A nanobody against a Microbacterium polyketide cyclase / dehydrase and lipid transport protein

The nanobody in this study covers a helical surface on its target, a polyketide cyclase / dehydrase and lipid transport protein from Microbacterium. Two stretches of the target chain form the site, which mixes aliphatic and aromatic side chains with polar and acidic ones. All structures and binding effects described here are computed predictions, not experimental findings.

Target sequence: MSEPSADPPVGIPVDSGAGGDDGVAIRVARSGGIAGMTRRWSVQPSGGEAAHWIVLVEQCPWDEKVPRDTGADRYSWRIEVRIRRERHEQVIPEEHLLGPWRALVDAVQEADAGTTRI

Starting nanobody: QVQLQESGGGLVQAGGSLRLSCAASGNTGSVNVMGWYRQAPGKEREFVAAISVSGYTKYADSVKGRFTISRDNAKNTVYLQMNSLKPEDTAVYYCASGPMSYWGQGTQVTVSS

Modelled complex:
């Protein structure tokens, strides 16, 4: 049993169907740490909100190699992005979650909290 | 709490230029992406341009080559230099800060032919 959580990847049915895929979907998962648990956040902005998210995603260096540093107590971050038909995925060790990666993750976490309070 | 204040709108003839400013105030430590959207009468609000704290920029296709977005991080202010203005650029321009939480009140840009 490697996954500690059964949380659904999307708590709200925000999949507006396959028609024209006009949105952005970003999922962030943090795994590991002392408890070995996985925490997930997501955002599916639509309409005019998507452009700011696209900037956050596009400023990230998706093609750069990320050093693999593993510690027993460290978190690892998985970031998955879908923009229309394009998909990006990267796994970032906690110590490398910096700059544009930190900005993207922070934004997703903040937006996910705000969605639950609407 | 972040407040956004736009300025610089006005009436200008086609082919002219305007420079919009948007100053952010309040708890700006979490502000990263700032940008501009516009809404013409009877139309949906559309993206114009955005810039991140690190200087990454994105433009709508309709304004590329004519508009330039820039920012002064020390002042928490972004600017939109609009050149070669066309009547179809007429709209209320809104400043917005990401992640999508804050919007200004808007500034009118009117381009006469």

Residues are numbered sequentially along each chain, not by an antibody scheme, and every substitution is in the binder. At the start, the binder's CDR1 lies against target His52, Val55 and Leu56, and its CDR2 against target Ile54, Val55, Glu58 and Gln59. CDR3 reaches target His52, Trp53 and Ala107, while the framework meets target Gly48, Ala51 and His52. Each candidate is made from the best design so far and compared with it.

The first candidate is p.Gly35Pro + p.Tyr56Gly. Binder Gly35 in CDR1 grazes target His52, while binder Tyr56 in CDR2 rests on target Val55, Glu58 and Gln59 and hydrogen-bonds to the glutamate. Predicted binding is much weaker, and no reliable pose emerges. Proline may distort the backbone and glycine removes the aromatic ring, so either could be responsible.

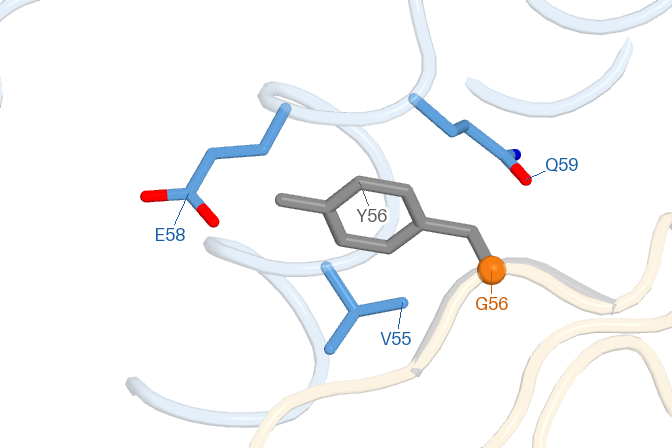
Binder p.Tyr56Gly is laid onto the earlier pose beside target Val55, Glu58 and Gln59, with the old side chain gray, the new residue orange and the target blue. Here and below, any dashes link polar atoms that lie close in one sampled model; the text counts only contacts that most of the models share.

In CDR3, p.Gly98Gln + p.Ser101Asn replaces a glycine that brushes target His52 and a serine with no steady contact. This gives much weaker predicted binding and an uncertain placement. The polar amides may be hard to accommodate here, though their effects cannot be separated.

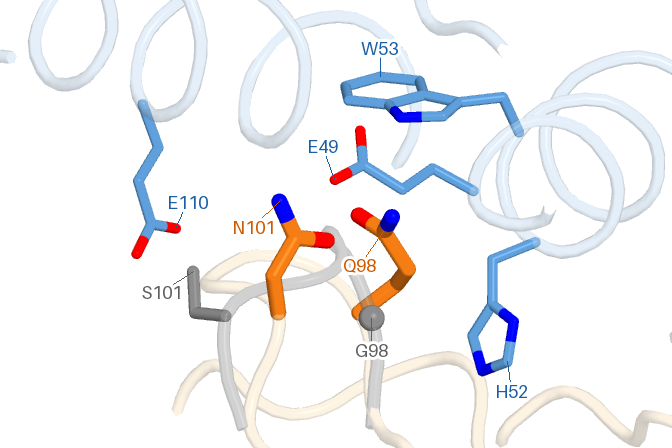
Binder p.Gly98Gln + p.Ser101Asn is laid onto the earlier pose near target Glu49, His52, Trp53 and Glu110.

The substitution p.Lys58Arg alters a CDR2 lysine that lies across target Ile54 and Val55 and forms a salt bridge with target Glu58. Predicted binding is about the same, and lysine stays. Arginine makes the same contacts, presumably because it too carries a positive charge on a long stem.

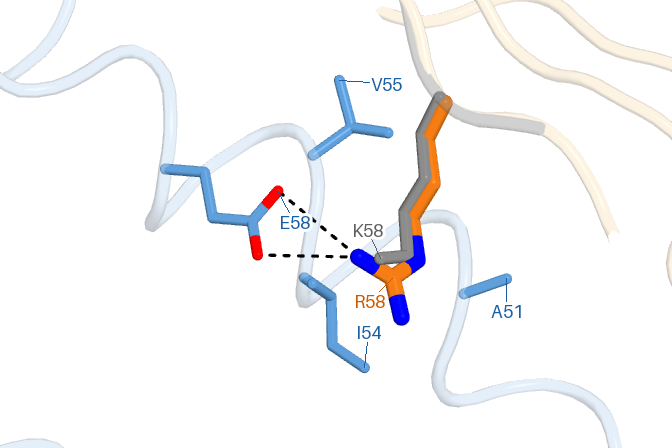
Binder p.Lys58Arg is shown with target Ala51, Ile54, Val55 and Glu58.

With p.Gly35Ser + p.Lys58Val, that lysine changes together with the glycine beside target His52. Predicted binding becomes much weaker, with no dependable pose. Valine cannot form the salt bridge, and serine may crowd the histidine, but neither is tested alone.

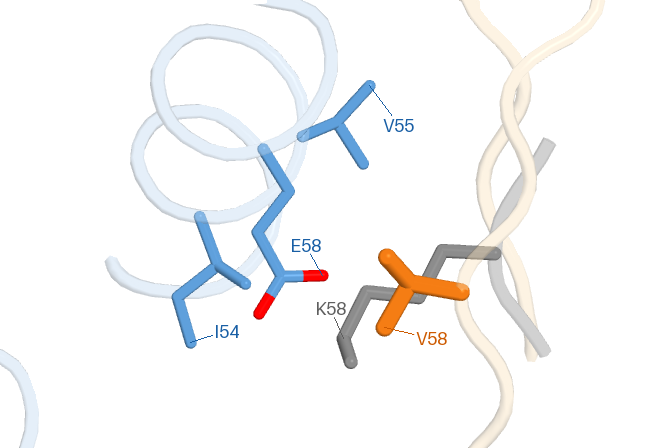
Binder p.Lys58Val is shown with target Ile54, Val55 and Glu58.

The candidate p.Lys58Asn changes only the lysine paired with target Glu58. Its predicted binding is much weaker, and the binder cannot be placed with confidence. Asparagine is short and neutral, which suggests that this position needs reach, positive charge or both.

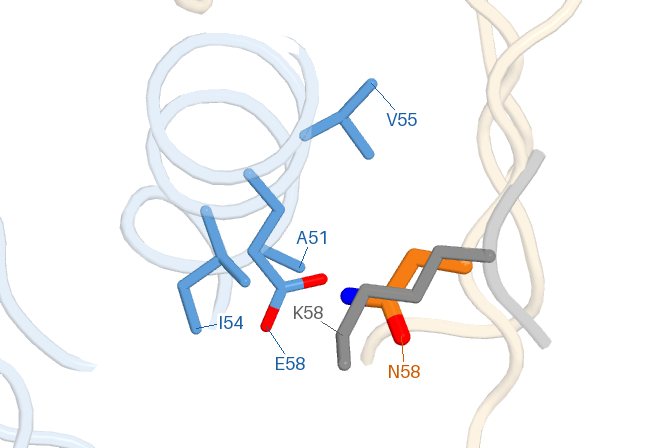
Binder p.Lys58Asn is shown with target Ala51, Ile54, Val55 and Glu58.

Next, p.Asn32Ser + p.Tyr56Asp replaces a CDR1 asparagine that skims target Leu56, Gln59 and Ala103, and the tyrosine bonded to target Glu58. The result is much weaker predicted binding and an unresolved pose. Aspartate may be repelled by the glutamate, although the serine could also contribute.

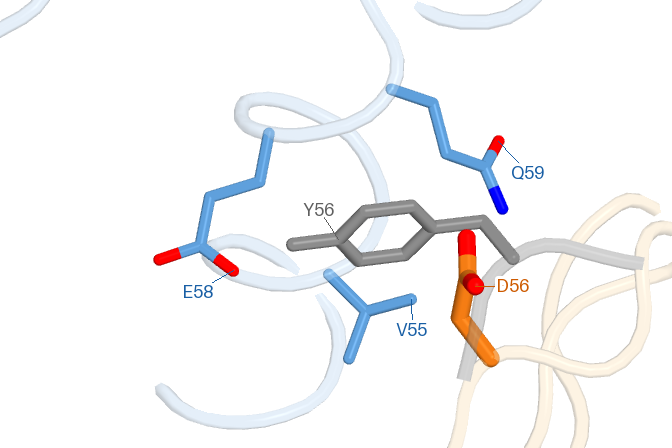
Binder p.Tyr56Asp is shown with target Val55, Glu58 and Gln59.

In CDR1, p.Thr28Ile replaces a threonine that has no lasting contact with the target. Predicted binding is essentially unchanged, and the substitution is not kept. Isoleucine also finds no steady partner. The pose shifts, so that the backbone of binder Gly35 hydrogen-bonds to target His52 and binder Trp103 meets target Glu49, showing that added contacts need not improve a prediction.

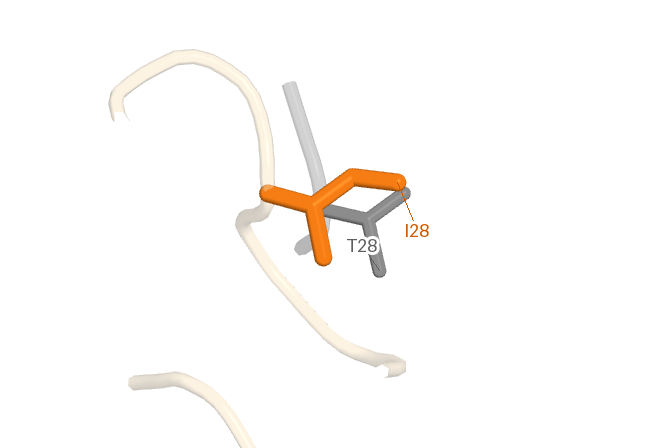
Binder p.Thr28Ile is shown with no target residue near enough to draw.

The single substitution p.Tyr56Asn exchanges the ring lying on target Val55, Glu58 and Gln59 for an amide. Predicted binding is weaker, and the pose is uncertain. Since asparagine can also form hydrogen bonds, the tyrosine's reach and broad packing surface probably matter.

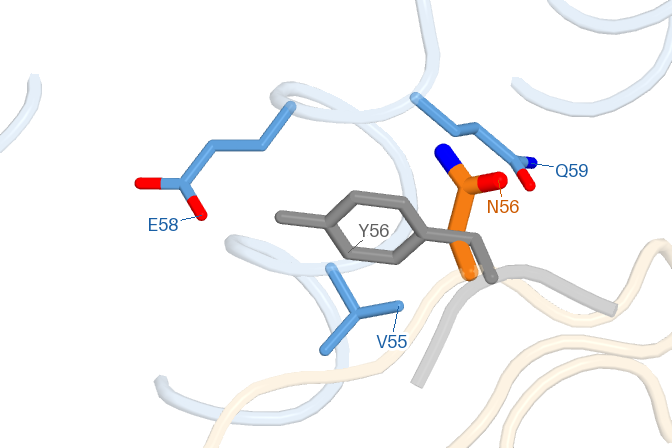
Binder p.Tyr56Asn is shown with target Val55, Glu58 and Gln59.

The candidate p.Val31Ala shortens a CDR1 side chain that makes no steady target contact. Predicted binding is stronger, and this becomes the best design so far. Binder Ala31 now nestles against target Ala103. A lone methyl group may allow a close nonpolar fit that branched valine does not.

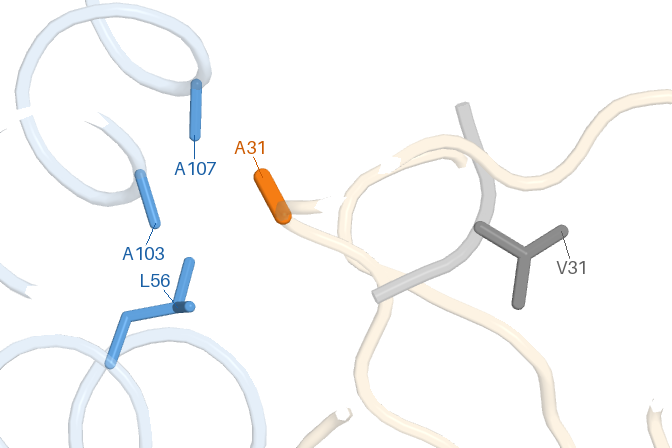
Binder p.Val31Ala is shown near target Leu56, Ala103 and Ala107, with the old binder laid onto the new pose.

On this background, p.Lys58Arg again replaces the lysine touching target Ile54, Val55 and Glu58. Here predicted binding is weaker. Arginine preserves the local packing and salt bridge, and binder Tyr37 gains a hydrogen bond to target His52, but binder Ala31 loses its contact with target Ala103. That distant loss may account for the difference.

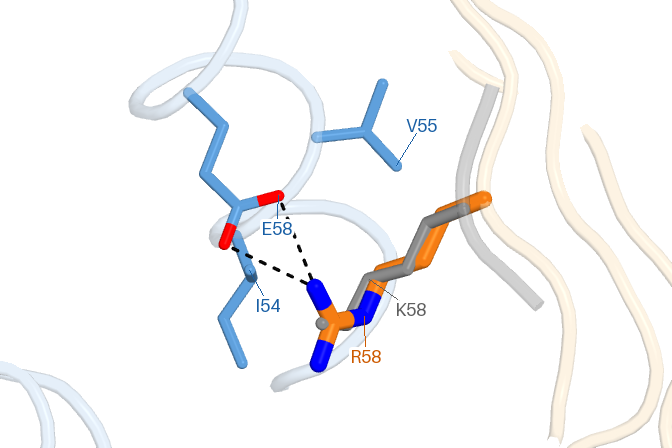
Binder p.Lys58Arg is shown with target Ile54, Val55 and Glu58.

In CDR2, p.Ser52Thr adds a methyl group to a serine that hydrogen-bonds to target Gln59. Predicted binding stays about level, so serine remains. Threonine keeps the bond and also leans on the glutamine, which suggests that the shared hydroxyl matters more than the extra packing.

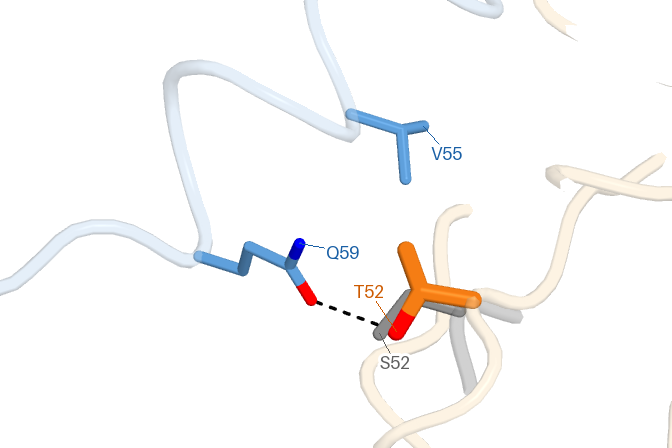
Binder p.Ser52Thr is shown with target Val55 and Gln59.

The substitution p.Val33Pro changes the CDR1 valine seated among target His52, Val55 and Leu56. Much weaker predicted binding follows, without a trustworthy pose. Proline is also nonpolar, so the likely causes are its different shape and its constraint on the backbone.

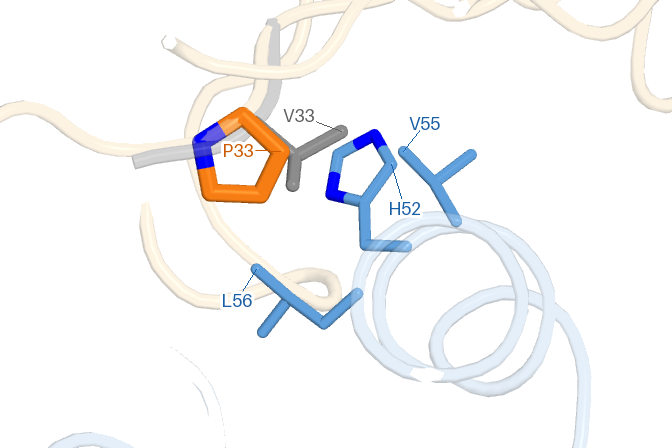
Binder p.Val33Pro is laid onto the earlier pose beside target His52, Val55 and Leu56.

The pair p.Ala31Ser + p.Ser52Asp alters the alanine against target Ala103 and the serine bonded to target Gln59. Predicted binding is much weaker, and no clear placement is found. The new hydroxyl may suit a nonpolar contact poorly, or the aspartate may bring negative charge too near target Glu58.

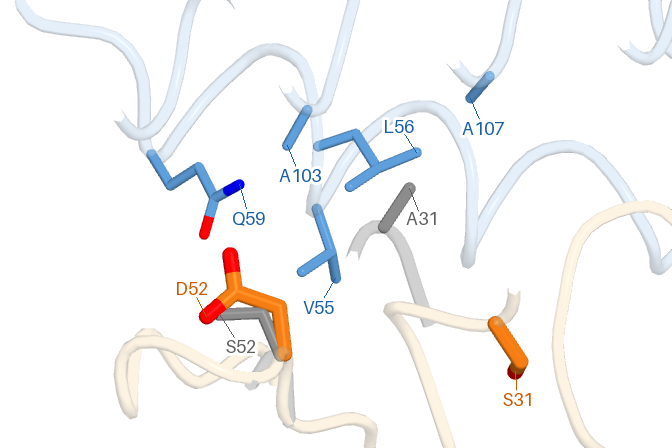
Binder p.Ala31Ser + p.Ser52Asp is laid onto the earlier pose near target Val55, Leu56, Gln59, Ala103 and Ala107.

In p.Ser52Leu + p.Met100Lys, the same serine changes along with a CDR3 methionine that rests on target Glu110. The pair makes predicted binding much weaker and leaves the pose in doubt. Leucine cannot keep the hydrogen bond, and any attraction between lysine and the glutamate appears insufficient, but the loss cannot be assigned to either substitution.

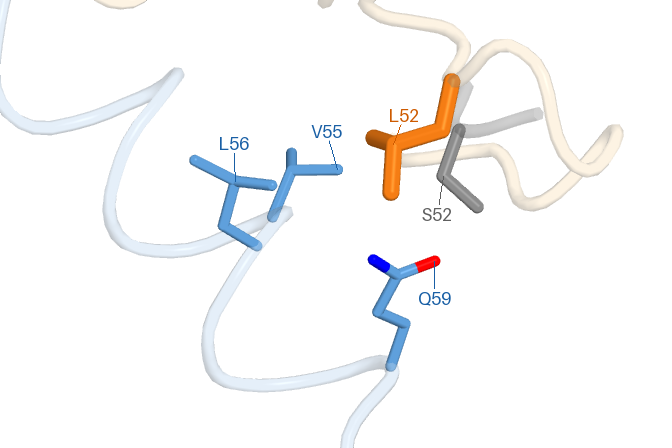
Binder p.Ser52Leu is shown with target Val55, Leu56 and Gln59.

The candidate p.Gly35Glu changes only the glycine in light contact with target His52. Predicted binding is much weaker, with no reliable pose. There is probably little room for a side chain here, especially a charged one, a reading consistent with the earlier proline and serine candidates.

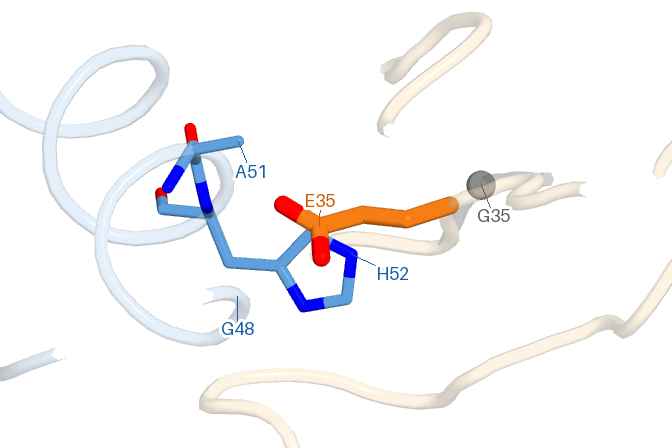
Binder p.Gly35Glu is laid onto the earlier pose beside target Gly48, Ala51 and His52.

In CDR2, p.Thr57Ala replaces a threonine with no persistent target contact. The candidate has stronger predicted binding and becomes the best design so far, carrying binder Ala31 with it. The new alanine makes no steady contact either, and binder Tyr37 stops packing against target His52. The contacts do not explain the gain.

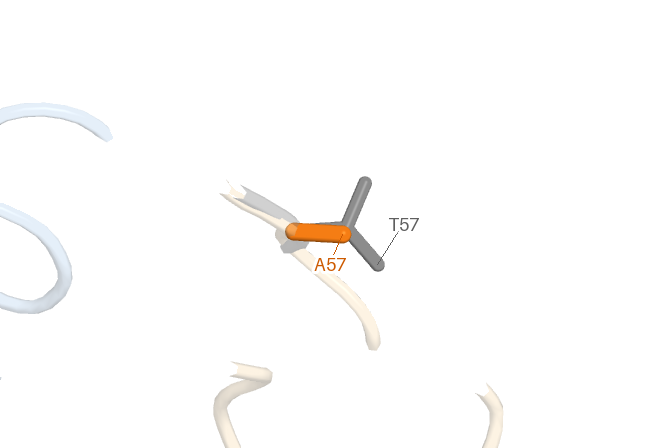
Binder p.Thr57Ala is shown with no target residue near enough to draw.

The pair p.Ala31Ile + p.Ala50Val enlarges the alanine against target Ala103 and a CDR2 alanine that just reaches target His52 and Val55. Predicted binding is much weaker. In a shifted pose, binder Val50 presses on target Ala51, His52 and Val55, while binder Ile31 has no steady partner. Binder Asn32 takes up target Ala103, and binder Pro99 trades target Leu56 for target Ala107. Added bulk at either position may displace the binder.

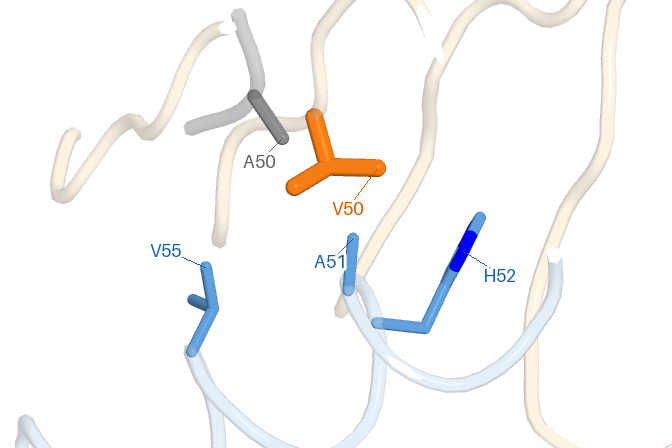
Binder p.Ala50Val is shown with target Ala51, His52 and Val55.

In CDR3, p.Gly98Ile + p.Ser101Thr replaces the glycine that brushes target His52 and a serine that by now hydrogen-bonds to target Glu49. Predicted binding is stronger, and both substitutions are kept. Binder Ile98 fits against target Glu49, His52, Trp53 and Leu56, while binder Thr101 retains the hydrogen bond and adds packing on the glutamate. The pose shifts, and target His52 gains a backbone hydrogen bond from binder Gly35 and packing from binder Tyr37 and Phe47, as binder Pro99 leaves target Leu56. Isoleucine plausibly suits this largely nonpolar patch better than the earlier glutamine, though neither substitution can be credited alone.

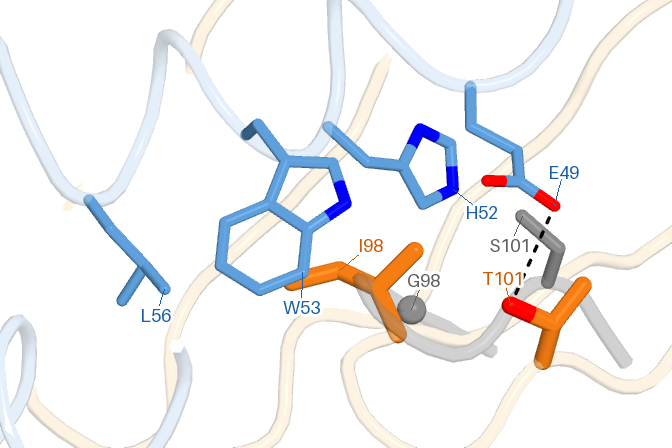
Binder p.Gly98Ile + p.Ser101Thr is shown near target Glu49, His52, Trp53 and Leu56, with the old binder laid onto the new pose.

Applied to this design, p.Lys58Arg replaces a lysine that lies along target Ile54, Val55 and Glu58 and pairs with the glutamate's charge. There is no appreciable change in predicted binding, and lysine is retained. Arginine reproduces these contacts and apparently adds nothing useful.

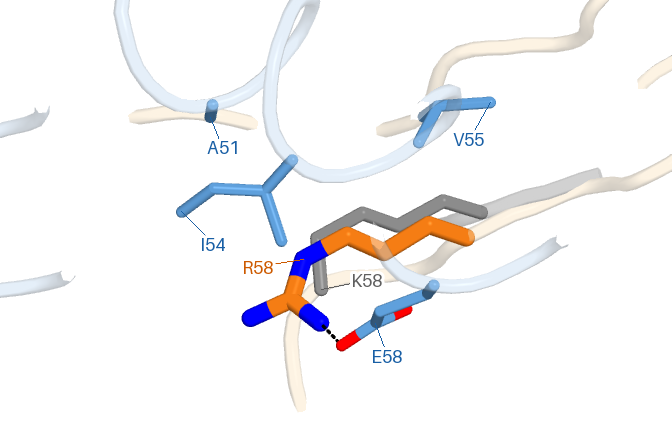
Binder p.Lys58Arg is shown with target Ala51, Ile54, Val55 and Glu58.

The best design overall carries p.Val31Ala + p.Thr57Ala + p.Gly98Ile + p.Ser101Thr. Its predicted binding is much stronger than that of the starting nanobody, and its interface is modelled with confidence.

Final nanobody: QVQLQESGGGLVQAGGSLRLSCAASGNTGSANVMGWYRQAPGKEREFVAAISVSGYAKYADSVKGRFTISRDNAKNTVYLQMNSLKPEDTAVYYCASIPMTYWGQGTQVTVSS

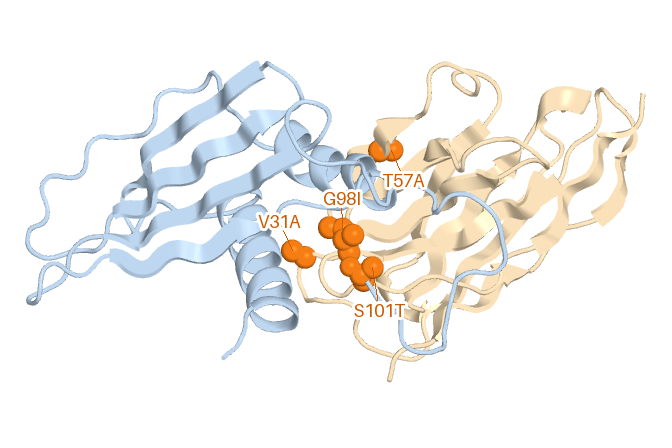
The final complex has the target in pale blue and the binder in pale orange, with side chains that differ from the start as orange spheres.

The predictions favor a binder that closely surrounds target His52. Binder Val33, Tyr37, Phe47, Ala50 and Ile98 supply aliphatic and aromatic packing, and the backbones of binder Gly35 and Ala96 supply hydrogen bonds. In the binder's CDR3, nonpolar Ile98 is favored together with hydroxyl-bearing Thr101, while Pro99 covers target Trp53, Ala107, Glu110 and Ala111. Nearby, binder Ser30 hydrogen-bonds to target Glu110, and small binder Ala31 fits against target Ala103.

Around target Glu58 and Gln59, the favored binder has an aromatic tyrosine at 56, small hydroxyl side chains at 52 and 54, and a long positive side chain at 58, where arginine at best equals lysine. Alanine is preferred to threonine at 57, for no evident reason. The predictions argue against a short neutral residue at binder position 58, loss of the ring at 56, proline at 33 and replacement of the glycine at 35. On the less certain evidence of paired substitutions, they also discourage extra bulk at 31 and 50, loss of the hydroxyl at 52, and amides at 98 and 101.